The starting design was an antibody Fv modelled against a helical surface of the bacterial flagellar protein FliT. All structures and binding effects described here were predicted by computation, and none was measured. Residues are numbered sequentially along each chain.

Target sequence: MAEHTAEAVLNLLKSWREAICTQVKALQEGNIETLEGFMQQSSKIQLHLQEIFKTSPRVLRDRQIAGLLRELHQDQGSIIEYLKGQTDELAREIATLRRNRTSLGGYKKKKDPSPRFMSKRT

Starting design: VH: EVKLVESGGGLVQPGGSLKLSCATSGFKFSTYDMYWVRQNSEKRLEWVAFISSGGRKTFYADIVKGRFTISRDNAKNTLYLQMSRLKSEDTAMYYCTRSDLPLYLFPGPIITFDDWGQGTLVTVSA VL: DIQMTQTTSSLSASLGDRVTISCRASQDIDKNLNWYQQKPDGTVKLLIFYTEVLESGVPSRFSGSGSGTDYSLTISNLEQEDIATYFCQQTYSRSLTFGGGTKLEIL

Heavy-chain CDR-H3 lay across the site, with Leu101 and Ile110 against target Leu60 and heavy-chain Pro102 among target Leu69, Arg70 and His73. Heavy-chain Asp114 and light-chain Glu55 formed salt bridges with target Arg61. The light chain also covered target Lys54, Pro57 and Arg58, while CDR-H1 and CDR-H2 faced the stretch from target Arg70 to Glu81. This design was the first template, the running best on which variants were built.

With leucine in place of heavy-chain Tyr32, predicted affinity fell sharply. The tyrosine had lain against target Arg70 and hydrogen-bonded to it. Leucine has neither ring nor hydroxyl, a plausible cause, but the variant could not be placed reliably and its contacts remained unknown.

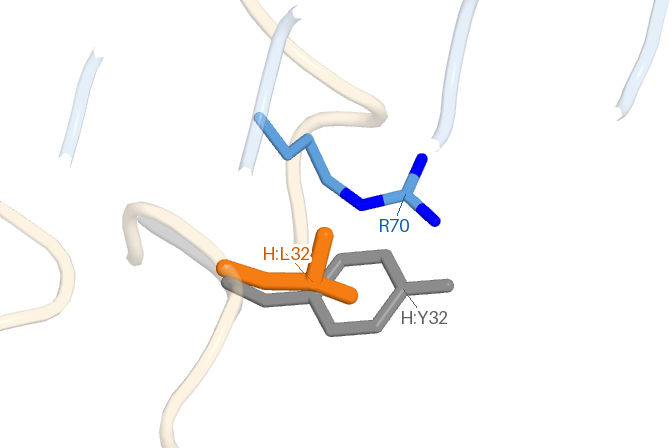
Leucine (orange) in place of heavy-chain Tyr32 (gray) beside target Arg70 (blue), with the variant laid onto the earlier pose. In every panel, a dashed line is a polar contact in that particular model; the discussion ignores those that don't recur across predictions.

Glycine in place of heavy-chain Ser53 came out ahead in the prediction and was carried forward. Both residues only grazed target Gln74, so the contacts did not explain the gain. Glycine's backbone freedom may have suited the CDR-H2 turn.

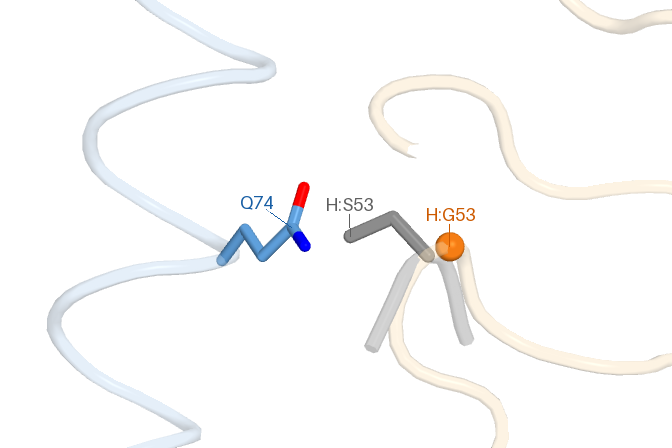
Glycine in place of heavy-chain Ser53, near target Gln74.

A variant with arginine in place of heavy-chain Gly54 and tyrosine in place of heavy-chain Arg56 was expected to be a stronger binder and became the template. Where glycine had scarcely reached target Gln74, arginine rested against it with a backbone hydrogen bond, formed a salt bridge with target Asp75 and hydrogen-bonded to target Ser78. The tyrosine kept the contact with target Glu81 and spread over Gly77 and Ser78, small residues that leave room for a ring. Elsewhere, heavy-chain Gly108 gained a backbone hydrogen bond and heavy-chain Ser30 lost one. Broader coverage of the helix probably helped, though neither mutation could be credited alone.

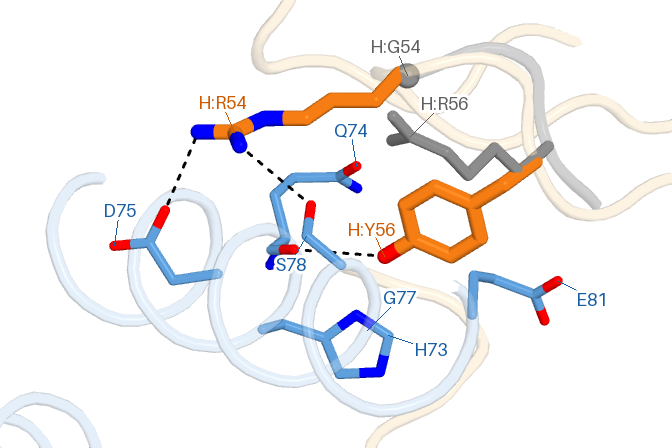
Arginine and tyrosine in place of heavy-chain Gly54 and Arg56, with target Gln74, Asp75, Gly77, Ser78 and Glu81.

Glutamine in place of heavy-chain Tyr32 lowered predicted affinity. The hydrogen bond and packing with target Arg70 gave way to a marginal contact. Since neither hydrophobic leucine nor polar glutamine had substituted for tyrosine, the arginine seemed to favor a flat ring bearing a hydrogen-bonding group.

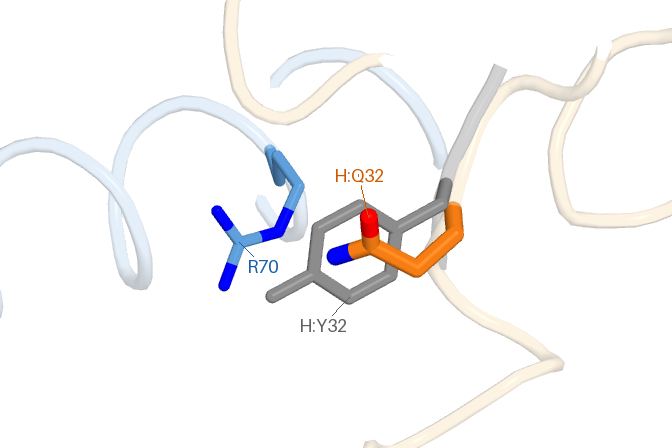
Glutamine in place of heavy-chain Tyr32, beside target Arg70.

Arginine in place of heavy-chain Ser52, together with isoleucine in place of light-chain Phe49, came out far behind in the prediction. Serine had only brushed target Gln74, whereas arginine hydrogen-bonded to target His73. Isoleucine retained the phenylalanine's contact with target Arg61 but not Leu60, and hydrogen bonds to target Ser78 and Gln50 disappeared elsewhere. Lost aromatic packing, crowding in CDR-H2 or both could have outweighed the new bond.

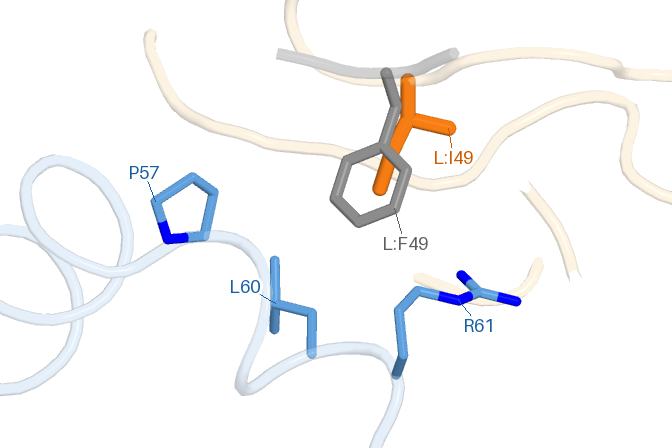
Isoleucine in place of light-chain Phe49, with target Pro57, Leu60 and Arg61.

The variant carrying isoleucine in place of heavy-chain Ser99 and threonine in place of heavy-chain Tyr104 was expected to be a weaker binder. Isoleucine, like serine, hardly met target Arg70. The tyrosine had supplied packing and a backbone hydrogen bond to target His73, while threonine held no lasting contact. That loss was the likelier cause, although it was not isolated.

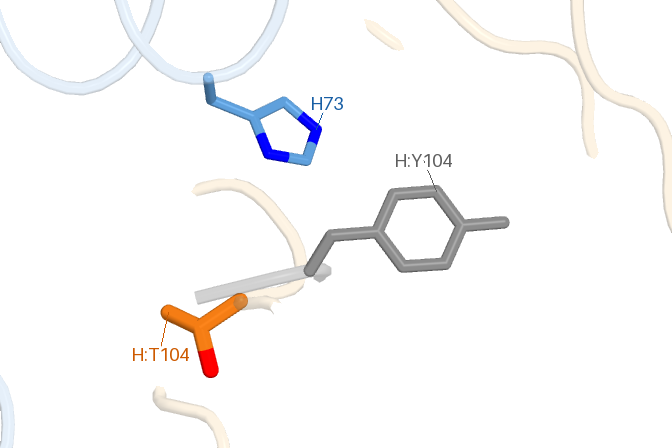
Threonine in place of heavy-chain Tyr104, near target His73.

With phenylalanine in place of heavy-chain Leu101, predicted affinity fell. Both side chains lay against target Leu60, and light-chain Glu52 even gained a salt bridge to target Arg58. The contacts left the decline unexplained, though a rigid ring may have fitted this hydrophobic patch less comfortably.

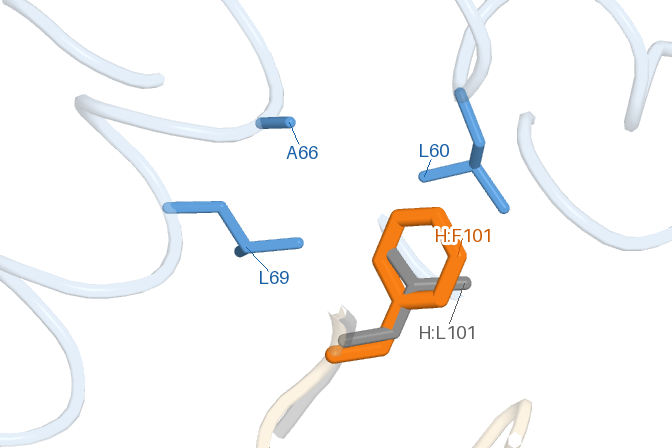
Phenylalanine in place of heavy-chain Leu101, with target Leu60, Ala66 and Leu69.

Arginine in place of heavy-chain Gly108 left predicted affinity about level and was not retained. The position kept its backbone hydrogen bond to target Gln50, while neighboring heavy-chain Pro107 lost its own. A main-chain bond needs no particular side chain, which may explain the tolerance.

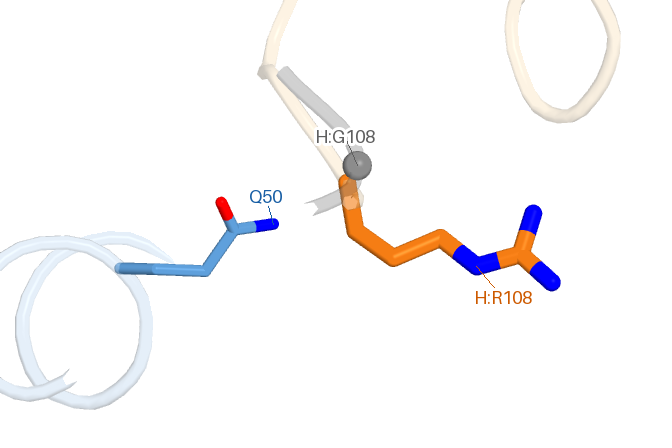
Arginine in place of heavy-chain Gly108, beside target Gln50.

Tyrosine in place of heavy-chain Phe106 made little difference to the prediction, so the template stood. Phenylalanine had skimmed target Gln46, Leu47 and Gln50, and tyrosine made no persistent contact, although heavy-chain Leu105 now met target Leu47. In this template the ring apparently contributed little.

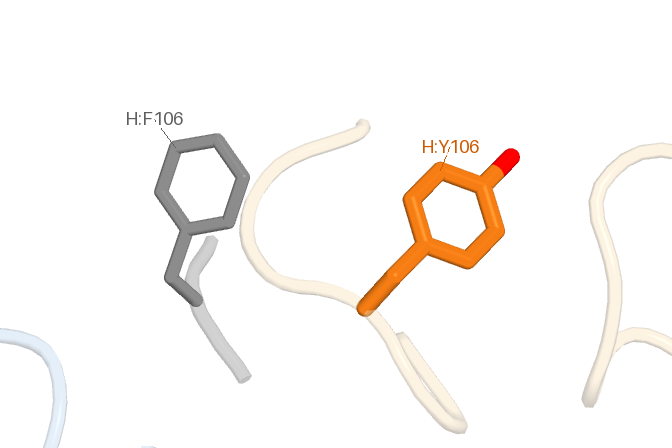
Tyrosine in place of heavy-chain Phe106, with the old binder laid onto the new pose and no target residue close enough to draw.

Asparagine in place of light-chain Asp30 came out roughly even in the prediction and was not adopted. Removing the charge reduced a salt bridge with target Lys54 to a glancing contact. The bridge was evidently worth little, as is common when water competes for both partners.

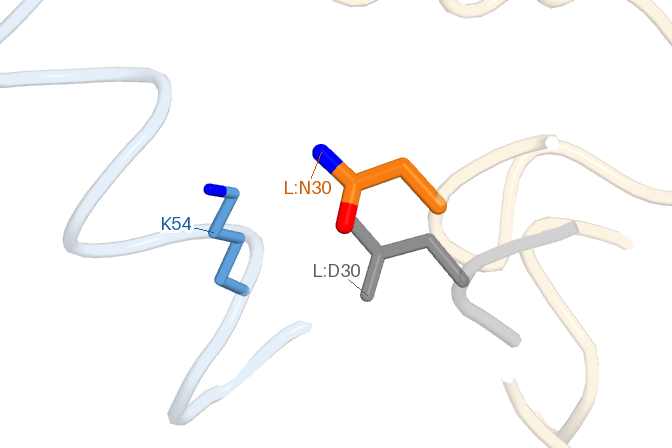
Asparagine in place of light-chain Asp30, near target Lys54.

Combining lysine in place of heavy-chain Tyr56 with asparagine in place of heavy-chain Pro107 lowered predicted affinity. Lysine still reached target Glu81 but left Gly77 and Ser78 uncovered, and asparagine gave up the proline's packing and backbone hydrogen bond at target Gln50. Heavy-chain Arg54 also lost its bonds to target Gln74 and Asp75. New contacts from heavy-chain Ser30 and Phe106 apparently did not compensate, and the cost could not be divided between the mutations.

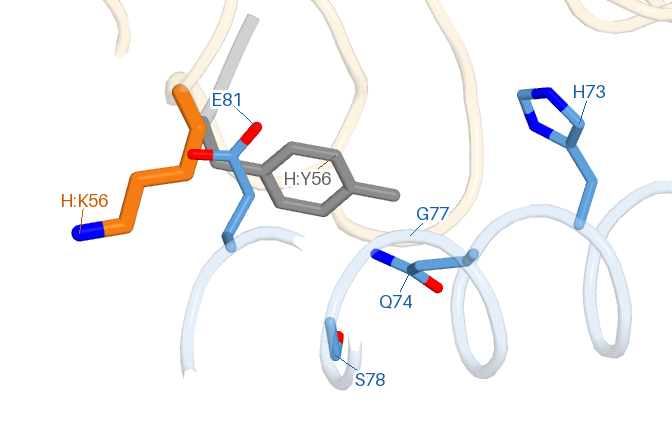
Lysine in place of heavy-chain Tyr56, with target His73, Gln74, Gly77, Ser78 and Glu81.

With proline in place of heavy-chain Leu105, predicted affinity rose, and this variant became the template. Leucine had rested on target Phe53 and Leu69, whereas proline sat against target His73, Gln76, Gly77 and Ile80. Heavy-chain Tyr104 and Phe106 gained packing on target Glu81 and Gln76, respectively, although heavy-chain Gly108 lost its bond to target Gln50. Proline restricts the backbone and may have favored a loop shape that brought both neighboring rings onto the helix.

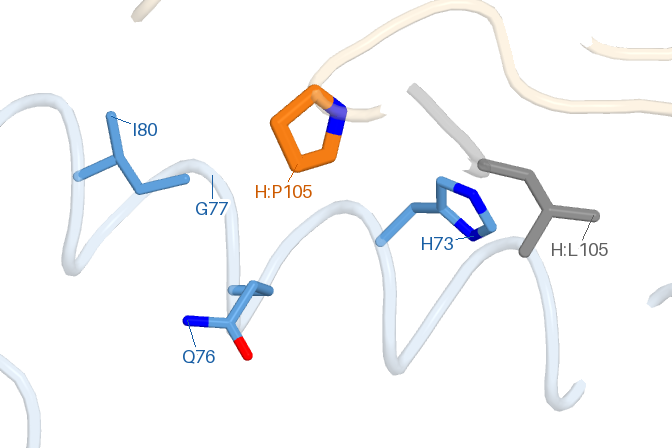
Proline in place of heavy-chain Leu105 among target His73, Gln76, Gly77 and Ile80, with the old binder laid onto the new pose.

Histidine in place of heavy-chain Arg54 came out behind in the prediction. It still lay against target Gln74 and hydrogen-bonded to Gln74 and Ser78, but the salt bridge to target Asp75 was gone. At target Arg61, a backbone hydrogen bond from light-chain Leu54 replaced the bridge from light-chain Glu55. Shorter and mostly neutral, histidine was probably a poorer partner for the aspartate.

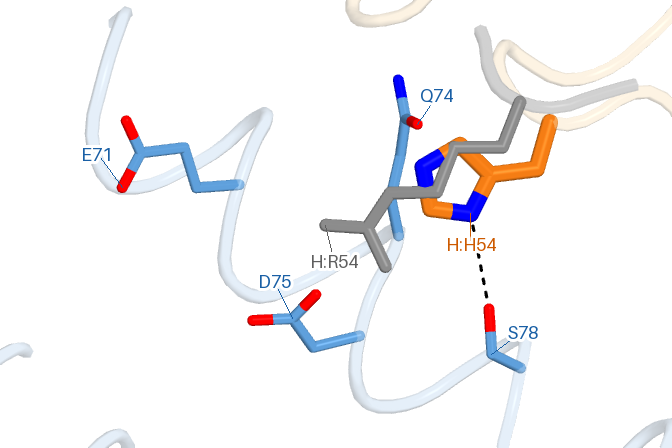
Histidine in place of heavy-chain Arg54, with target Glu71, Gln74, Asp75 and Ser78.

Threonine in place of heavy-chain Asp114 was expected to give a weaker binder. The salt bridge to target Arg61 vanished, and threonine found no stable partner. The pose shifted, with heavy-chain Leu101 taking over target Leu69 from heavy-chain Pro102, among other exchanges. The negative charge may therefore have helped position the whole loop.

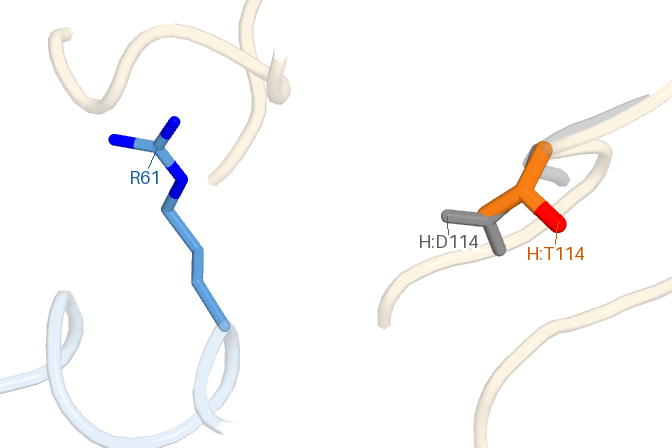
Threonine in place of heavy-chain Asp114, near target Arg61.

Glycine in place of heavy-chain Pro102 caused a steep fall in predicted affinity. Proline had nestled among target Leu69, Arg70 and His73, but glycine kept only faint contact with His73. Heavy-chain Tyr104 also lost its hold on target Gly77 and Glu81, suggesting that the proline both filled space and braced the loop beyond it.

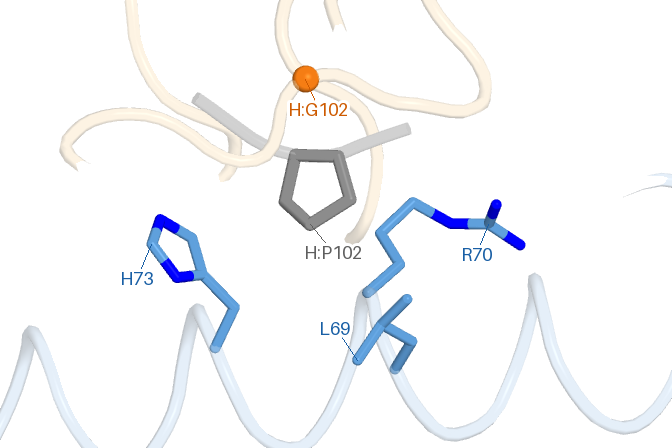
Glycine in place of heavy-chain Pro102, with target Leu69, Arg70 and His73.

With leucine in place of heavy-chain Thr31, predicted affinity was essentially unchanged, and the template was kept. Both residues lightly touched target Arg70 and Gln74, and leucine also brushed Glu71. As the pose moved, heavy-chain Gly53 gained a backbone hydrogen bond to target Gln74, while heavy-chain Tyr104 met target Gln50 but lost its bond to Glu81. Such gains and losses may have cancelled.

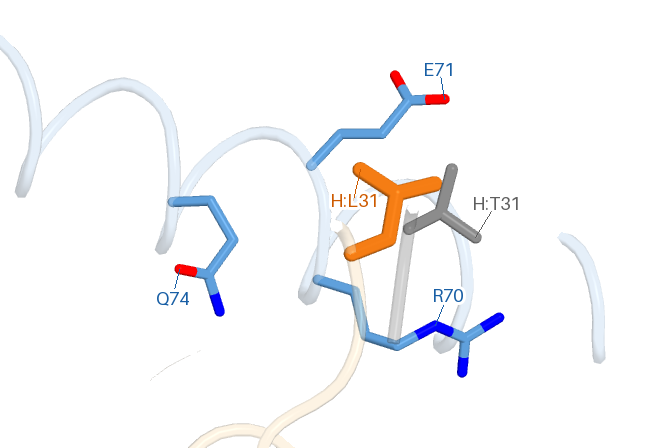
Leucine in place of heavy-chain Thr31, with target Arg70, Glu71 and Gln74.

Glutamine in place of heavy-chain Tyr32, paired with glutamate in place of heavy-chain Asp114, came out far behind in the prediction. Glutamine again surrendered the hydrogen bond and packing at target Arg70. Glutamate kept the charge yet failed to bridge to target Arg61, suggesting that side-chain length mattered too. Its share of the decline was uncertain, since glutamine alone had been tried only on an earlier template.

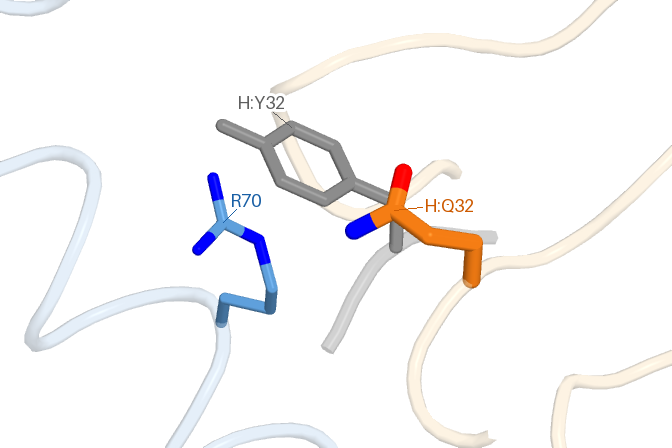
Glutamine in place of heavy-chain Tyr32, shown with target Arg70.

The best design overall carried glycine in place of Ser53, arginine in place of Gly54, tyrosine in place of Arg56 and proline in place of Leu105, all in the heavy chain. It was expected to be a far stronger binder than the starting design, and its interface was modelled with confidence.

Final design: VH: EVKLVESGGGLVQPGGSLKLSCATSGFKFSTYDMYWVRQNSEKRLEWVAFISGRGYKTFYADIVKGRFTISRDNAKNTLYLQMSRLKSEDTAMYYCTRSDLPLYPFPGPIITFDDWGQGTLVTVSA VL: DIQMTQTTSSLSASLGDRVTISCRASQDIDKNLNWYQQKPDGTVKLLIFYTEVLESGVPSRFSGSGSGTDYSLTISNLEQEDIATYFCQQTYSRSLTFGGGTKLEIL

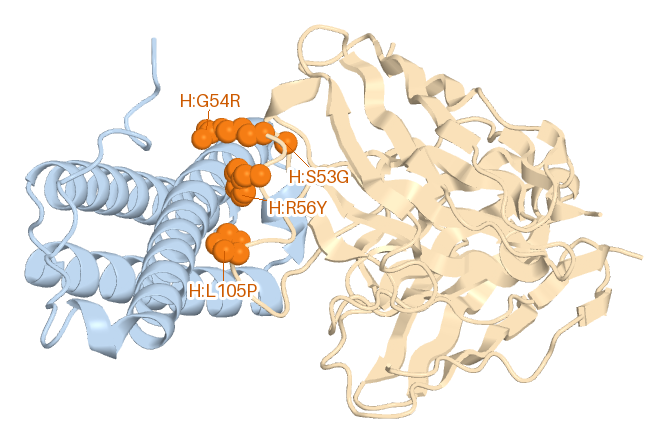
The whole final complex, with the target pale blue, the binder pale orange and side chains that differ from the start as orange spheres.

Taken together, the predictions favored a binder that held target Arg70 between a tyrosine at heavy-chain position 32 and a proline at 102, with leucine at heavy-chain 101 against target Leu60 and aspartate at heavy-chain 114 paired with target Arg61. Along the helix from target His73 to Glu81, they favored heavy-chain glycine at 53, a long, positive side chain at 54 to reach target Asp75, and proline at heavy-chain 105. Aromatic rings at heavy-chain 56 and 104 and light-chain 49 also appeared useful, although that evidence came only from paired mutations.

Heavy-chain positions 31 and 108 and light-chain 30 tolerated the substitutions tried, as did heavy-chain 106 before its ring became closely engaged. The changes to avoid, by these predictions, were removing the rings around target Arg70, enlarging heavy-chain Leu101 to phenylalanine, and giving up the heavy-chain salt bridges to target Arg61 and Asp75.